Designing an antibody Fv against a Francisella tularensis LysR family transcriptional regulator

Target sequence: MLYELKLFVAVINYGNLSAAGREFYLSPASISNKINALEEYYQTNLLRRTKRKIVPTKAGEKLYTTAI

Starting heavy and light chains, each numbered sequentially from its first residue: VH: EVQLQQSGPELVKPGASVKMSCKASGYTFTSFFMHWVKQKPGQGLEWIGYIVPLDGTTKYNEKFKGKATLTSDKSSSTAYMELSSLTSEDSAVYYCARLNHNSYWGQGTLVTVSA VL: DIVMTQSPATLSVTPGDRVSLSCRASQSDDLVVHWYRQKSHESPRLLIKYDSTLASGIPSRFSGSGSGSDFTLSINSVEPEDVGVYYCQNFNDDPYTFGSGTKLEIK

Folding the sequences together gives this model.
Amino acid sequence: MLYELKLFVAVINYGNLSAAGREFYLSPASISNKINALEEYYQTNLLRRTKRKIVPTKAGEKLYTTAI
Amino acid sequence: EVQLQQSGPELVKPGASVKMSCKASGYTFTSFFMHWVKQKPGQGLEWIGYIVPLDGTTKYNEKFKGKATLTSDKSSSTAYMELSSLTSEDSAVYYCARLNHNSYWGQGTLVTVSA
Amino acid sequence: DIVMTQSPATLSVTPGDRVSLSCRASQSDDLVVHWYRQKSHESPRLLIKYDSTLASGIPSRFSGSGSGSDFTLSINSVEPEDVGVYYCQNFNDDPYTFGSGTKLEIK
Repeated sequence: MLYELKLFVAVINYGNLSAAGREFYLSPASISNKINALEEYYQTNLLRRTKRKIVPTKAGEKLYTTAI
Repeated sequence: EVQLQQSGPELVKPGASVKMSCKASGYTFTSFFMHWVKQKPGQGLEWIGYIVPLDGTTKYNEKFKGKATLTSDKSSSTAYMELSSLTSEDSAVYYCARLNHNSYWGQGTLVTVSA
Repeated sequence: DIVMTQSPATLSVTPGDRVSLSCRASQSDDLVVHWYRQKSHESPRLLIKYDSTLASGIPSRFSGSGSGSDFTLSINSVEPEDVGVYYCQNFNDDPYTFGSGTKLEIK
């Protein structure tokens, strides 16, 4: 899960799937799939979506602090 | 530690242009947006735009299109803003900032436009 | 464009008071809002991120609440160092609009 953790951190740092995708050479759909896999591994939601923004949940905040 | 060091104050004449800098240290410059914010004396904060240093992508507040130009240099970890066709309305403190999950602001660059 | 209106414009309080600062968006819901404090002659400092998450190093007397288009910053026991101007920011992409500001003063 190290790759998915690095991707998760980048999504939060940018606050934007497209920008994270340019850094990791991934489409937004591929990023969403990898984040879903990470959430399945931890058995919790780590991100929530607003209309145009992705933001961390409380659990996501904790994981972010640990991952960095 | 994350630091954003901005260039010094500018005194300029109407109609001129000015280019200011924001040197980043303590983090991977290419992995974050760099935002720019205007604050006129005694007034609130106004978002100008951001640049993505990774690839040079920019986004501007519509009010500042044609006024502000954002660039960056990955090799020096420095972001730049140029203001063109200066008027007294451009007299302000200008901040660079790394926003979103954490917030780091430069100390501000004072621009004074005076005839 | 989204206008972020803060109220009151100025708030004068006594140390120990509980206060609430309002931030309302004009046209949109489902916003993400950050809150900042700017002390005199300083750069802004992040207090609350993502509507309600306390930023690193910020005292627990600060809290954020609200959703959609109505947001509140609360200070449960104001201290003298809390003097400054408080800004909310619509943190949705384009534009990243700041609110009009609330000045907090000590009586």

All structures here are predicted, and every binding outcome is computed from them rather than measured.

Step 1. The mutation is heavy phenylalanine 33 to arginine, in CDR-H1. The original ring rests against target Tyr14, Asn16 and Ala19. With arginine here, predicted association with the target deteriorates sharply, and the starting design remains the running best. The variant cannot be placed reliably on the target. A flexible, charged chain is probably a poor substitute for a flat ring on this partly nonpolar patch.

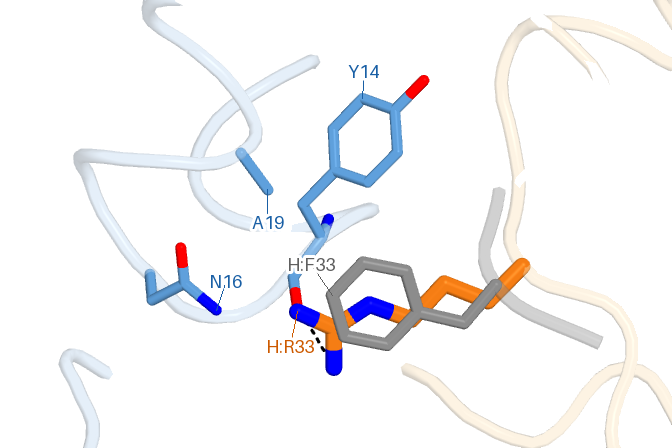
Heavy phenylalanine 33 to arginine near target Tyr14, Asn16 and Ala19, with the old side chain gray, the new one orange and target residues blue. Throughout, dashed lines are the polar contacts of just the one model drawn; the text counts only contacts that most of the models share.

Step 2. Next door, heavy phenylalanine 32 changes to glutamine. Phe32 lies against target Asn13. Once glutamine is in place, the binder is predicted to hold the target more loosely, so the mutation is dropped. Gln32 keeps the contact and adds a hydrogen bond to Asn13, but heavy Phe33 loses target Asn16 and light Asp51 loses its salt bridge to target Arg48. The ring may help position its neighbors in a way that a new hydrogen bond cannot replace.

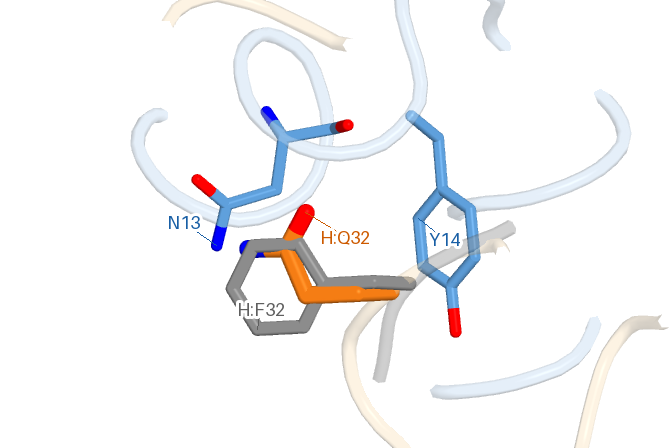
Heavy phenylalanine 32 to glutamine, with target Asn13 and Tyr14.

Step 3. This step changes heavy serine 31 to phenylalanine. The serine only grazes target Asn13, Tyr14 and Glu23. If I had to sum up the predicted effect, it would be much worse, and the serine stays. No dependable complex emerges. A lightly contacting residue need not have space around it, and the ring may be too large to fit.

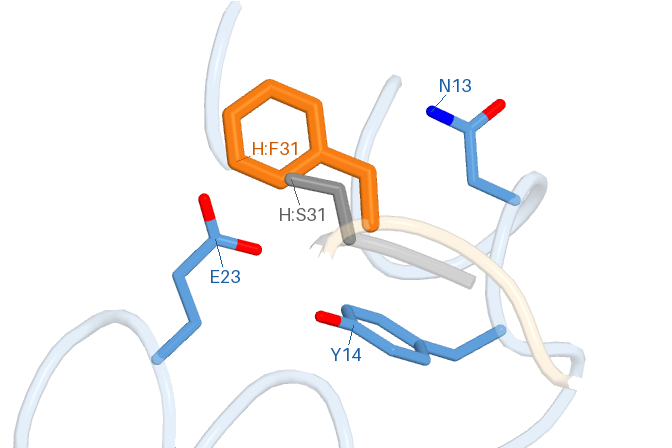
Heavy serine 31 to phenylalanine, with target Asn13, Tyr14 and Glu23.

Step 4. Three light mutations come together: aspartate 30 to tryptophan, valine 32 to aspartate and asparagine 92 to tyrosine. Asp30 contacts target Thr50 and Lys51, hydrogen-bonding to the latter's backbone. Val32 sits against target Thr50 and Val55, while Asn92 brushes target Arg52 and Lys53. Predicted binding falls far behind that of the running best, and none is kept. The variant's placement is uncertain. Putting charge against Val55 or crowding the target loop with rings could each be costly, but their effects cannot be separated.

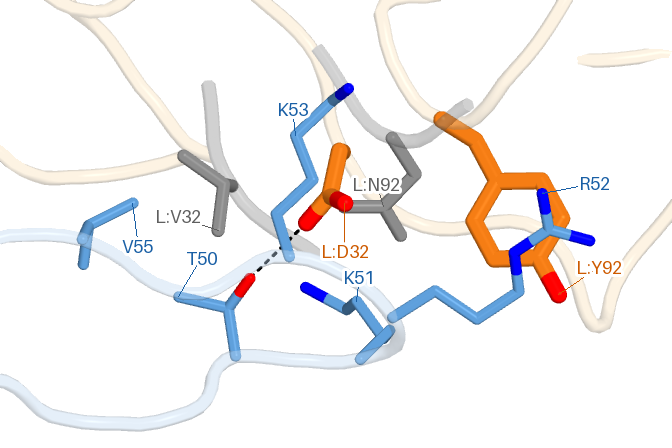
Light valine 32 to aspartate and asparagine 92 to tyrosine, with target Thr50, Lys51, Arg52, Lys53 and Val55.

Step 5. The mutations are heavy phenylalanine 33 to tryptophan, heavy asparagine 102 to phenylalanine and light threonine 53 to tyrosine. Phe33 covers the target's Tyr14 patch, Asn102 in CDR-H3 has no lasting target contact, and Thr53 in CDR-L2 meets target Glu61. With these three, modelled association weakens greatly, and the set is discarded. Again no reliable complex forms. Every replacement is larger, so crowding is plausible, though its location is unknown.

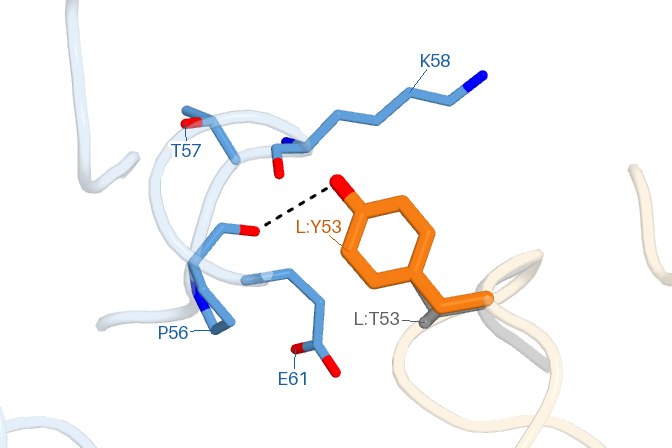
Light threonine 53 to tyrosine, with target Pro56, Thr57, Lys58 and Glu61.

Step 6. Here heavy serine 31, at the fringe of target Asn13, Tyr14 and Glu23, changes to isoleucine. The resulting binder is expected to bind far more loosely and is set aside. Ile31 makes the same faint contacts, but heavy Thr30 loses its backbone hydrogen bond to target Tyr14, and heavy Leu54 and Asp55 lose their packing against target Arg22. As with phenylalanine, extra nonpolar bulk seems to disturb the fit.

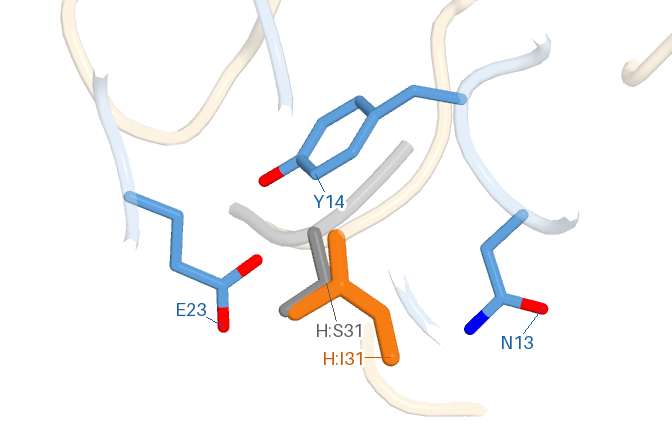
Heavy serine 31 to isoleucine, with target Asn13, Tyr14 and Glu23.

Step 7. The light chain takes aspartate 29 to tyrosine, serine 52 to aspartate and asparagine 92 to serine. Asp29 forms a salt bridge with target Lys51, Ser52 skims target Lys58, and Asn92 skims target Arg52 and Lys53. In a word, the prediction is better, and all three enter the running best. Asp52 now forms a salt bridge with Lys58, Tyr29 has no persistent contact, and Ser92 remains peripheral. The new charge pair is an appealing explanation, but another is lost and no mutation is tested alone.

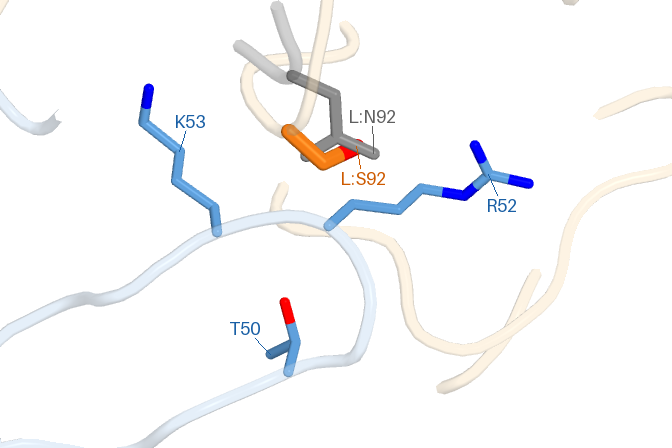
Light asparagine 92 to serine, with target Thr50, Arg52 and Lys53.

Step 8. This step combines heavy asparagine 100 to glutamine, light aspartate 30 to glutamate and light serine 92 to lysine. In the running best, Asn100 hydrogen-bonds to the backbone of target Tyr14, Asp30 rests on target Thr50, and Ser92 lies at the edge of target Arg52 and Lys53. Computed binding trails the running best by a wide margin, so nothing carries forward. Gln100 contacts target Asn13 and Tyr14 without the hydrogen bond, Glu30 hardly reaches Thr50, and Lys92 brings positive charge close to Arg52. Light Val32 shifts from target Val55 to Lys53, and light Asp51 loses its bridge to target Arg48. Both charge repulsion and overlong side chains may contribute.

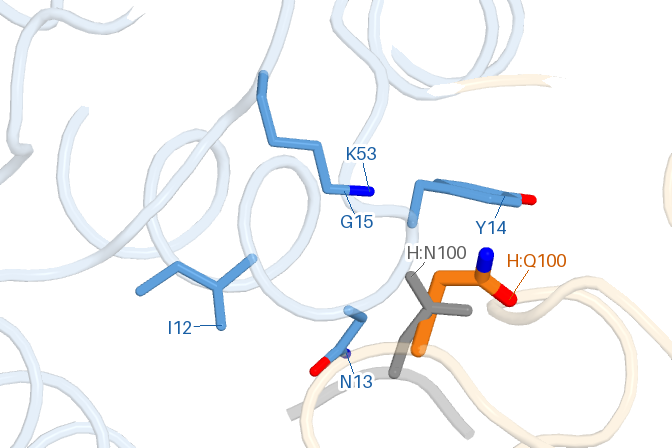
Heavy asparagine 100 to glutamine, with target Ile12, Asn13, Tyr14, Gly15 and Lys53.

Step 9. Three mutations fall in CDR-L2: light tyrosine 50 to lysine, aspartate 52 to glutamate and threonine 53 to lysine. Tyr50 lies on target Val55 and Pro56, while Asp52 and Thr53 engage target Lys58 through a salt bridge and a hydrogen bond, respectively. With this set, predicted association deteriorates severely, and the running best stands. The binding position becomes uncertain. Losing the ring and adding positive charge near target Arg48 and Lys58 are both likely liabilities.

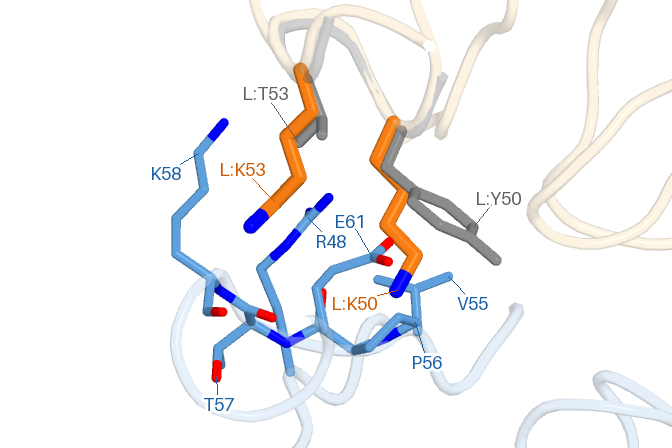
Light tyrosine 50 to lysine and threonine 53 to lysine, overlaid on the earlier design's pose, with target Arg48, Val55, Pro56, Thr57, Lys58 and Glu61.

Step 10. The mutations are heavy phenylalanine 32 to valine, heavy phenylalanine 33 to glycine and light tyrosine 96 to phenylalanine. The two heavy rings cover target Asn13, Tyr14, Asn16 and Ala19, and Tyr96 hydrogen-bonds to target Lys53. Once these are made, the binder is predicted to bind much more weakly, and they are rejected. No trustworthy arrangement is found. Removing two rings and a hydroxyl probably strips away too much contact, consistent with steps 1 and 2.

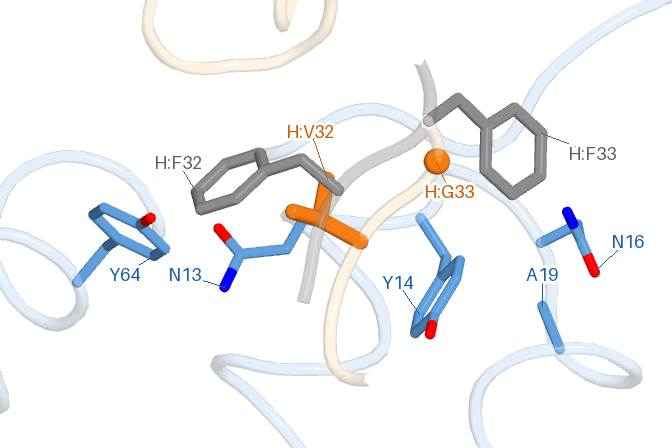
Heavy phenylalanine 32 to valine and phenylalanine 33 to glycine, with target Asn13, Tyr14, Asn16, Ala19 and Tyr64.

Step 11. The light chain receives tyrosine 29 to lysine, leucine 31 to isoleucine and serine 92 to histidine. Neither Tyr29 nor Leu31 contacts the target consistently, and Ser92 only brushes target Arg52 and Lys53. My one-word summary of the prediction is neutral, so the running best is unchanged. Lys29 and Ile31 also lack steady contacts. His92 settles against Arg52, while light Asp51 loses its bridge to target Arg48. These positions may be tolerant, or gains and losses may cancel.

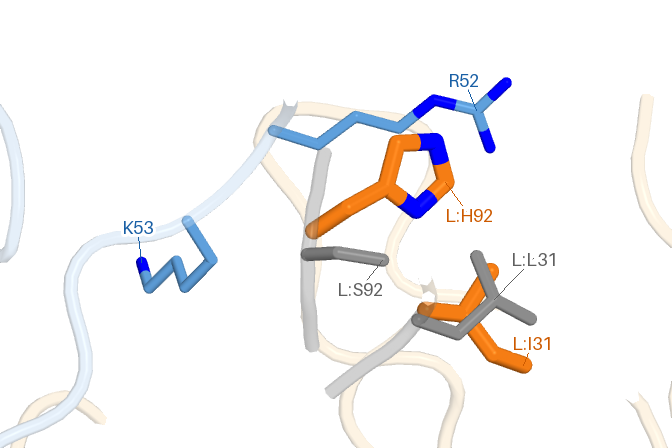
Light serine 92 to histidine and leucine 31 to isoleucine, with target Arg52 and Lys53.

Step 12. The mutation is heavy serine 31 to leucine. The serine now makes glancing contact with target Asn13 and Tyr14. Predicted binding lags far behind the running best, and serine is retained. The variant finds no convincing position on the target. Phenylalanine, isoleucine and leucine have all fared badly here, suggesting a need for small size, polarity or both.

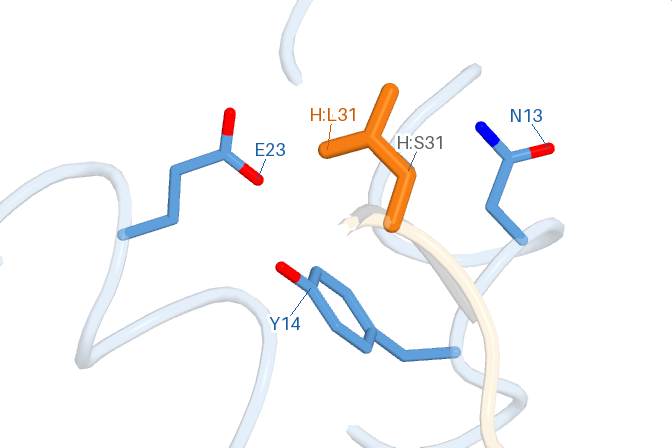
Heavy serine 31 to leucine, with target Asn13, Tyr14 and Glu23.

Step 13. This step changes heavy asparagine 102 to aspartate, at a position with no stable target contact. With aspartate, modelled association improves, and the variant becomes the running best. Asp102 makes no steady contact either, but neighboring heavy His101 now packs against target Glu61, and light Val32 reaches target Lys53. The benefit is presumably indirect, perhaps through the shape of CDR-H3 or the added negative charge.

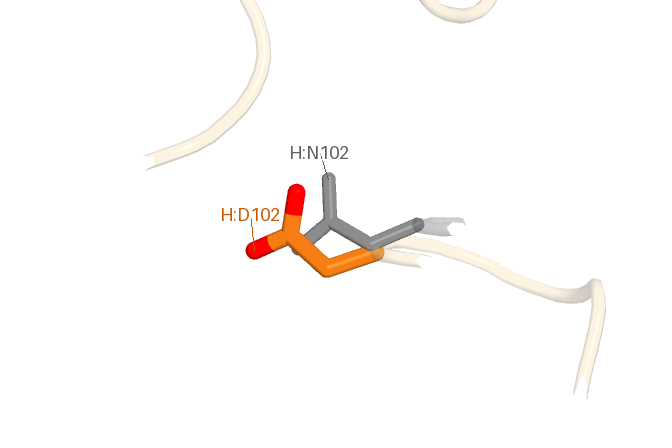
Heavy asparagine 102 to aspartate, with no target residue near enough to draw.

Step 14. In CDR-H2, heavy leucine 54 changes to isoleucine. Leu54 leans on Arg22 and Glu23 in a target helix. Once isoleucine is adopted, the binder is expected to bind more loosely, so leucine stays. Ile54 loses both contacts and only grazes target Tyr14, and light Val32 leaves target Lys53. Isoleucine is the same size but branches nearer the backbone, which probably spoils its reach to the helix.

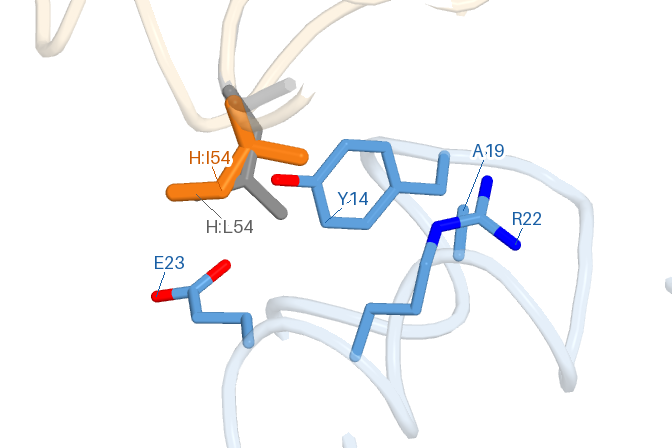
Heavy leucine 54 to isoleucine, with target Tyr14, Ala19, Arg22 and Glu23.

Step 15. Also in CDR-H2, heavy threonine 57 changes to proline. The threonine makes only slight contact with target Arg22. Summed up in a word, the predicted result is better, and proline joins the running best. Pro57 touches Arg22 just as lightly, and light Val32 loses target Lys53, so the contacts do not explain the gain. Proline may stiffen the loop that presents heavy Leu54 and Asp55.

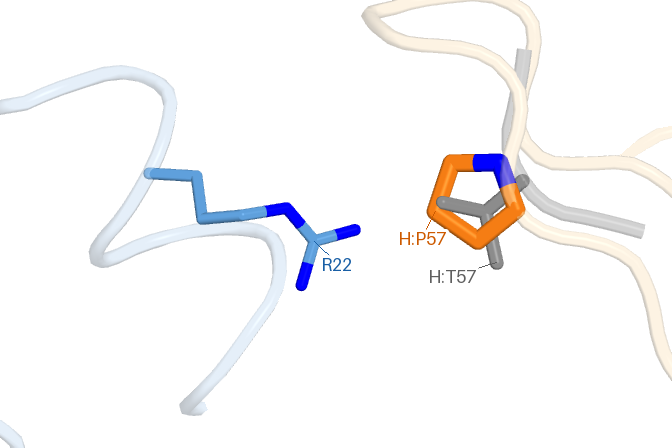
Heavy threonine 57 to proline, with target Arg22.

The best design overall comes from step 15. It carries light Tyr29, Asp52 and Ser92 with heavy Pro57 and Asp102. Its modelled interface is confident, and its predicted binding is far better than at the start.

Final sequences: VH: EVQLQQSGPELVKPGASVKMSCKASGYTFTSFFMHWVKQKPGQGLEWIGYIVPLDGPTKYNEKFKGKATLTSDKSSSTAYMELSSLTSEDSAVYYCARLNHDSYWGQGTLVTVSA VL: DIVMTQSPATLSVTPGDRVSLSCRASQSYDLVVHWYRQKSHESPRLLIKYDDTLASGIPSRFSGSGSGSDFTLSINSVEPEDVGVYYCQNFSDDPYTFGSGTKLEIK

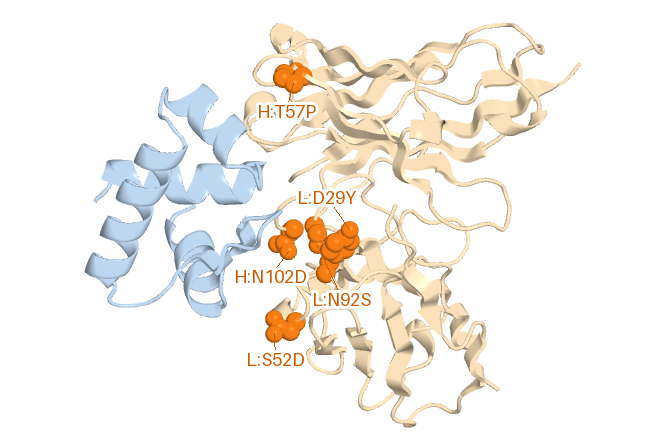
The final complex, with the target pale blue, the binder pale orange and side chains that differ from the start as orange spheres.

On the heavy chain, the predictions favor phenylalanines at 32 and 33 against target Asn13, Tyr14, Asn16 and Ala19. Beside them they favor a small polar residue at 31, where Thr30 next door bonds through its backbone to target Tyr14. Leu54 supplies the shape for target Arg22 and Glu23, and Asp55 pairs with Arg22. In the final model, Asn100 hydrogen-bonds to the backbone of target Ile12, and His101 contacts target Ile12, Glu61 and Tyr64. Pro57 and Asp102 each help, apparently indirectly.

On the light chain, the favored design matches charges: Asp51 with target Arg48, Asp52 with Lys58, Asp93 with Arg52, and Lys49 with Glu61. Val32 and Tyr50 provide nonpolar cover for target Val55, with Tyr50 also on Pro56. Asp30 rests on target Thr50, Thr53 on Glu61, Phe91 on Lys53, and Tyr29 now on Arg52. This side is less firmly established, because no light mutation is tested alone.

The predictions argue against bulky nonpolar residues at heavy 31, glutamine at heavy 32, arginine at heavy 33 and isoleucine at heavy 54. More tentatively, they discourage several large rings added at once, charged replacements at light 32 and 50, and new lysines close to target Arg52 or Lys58.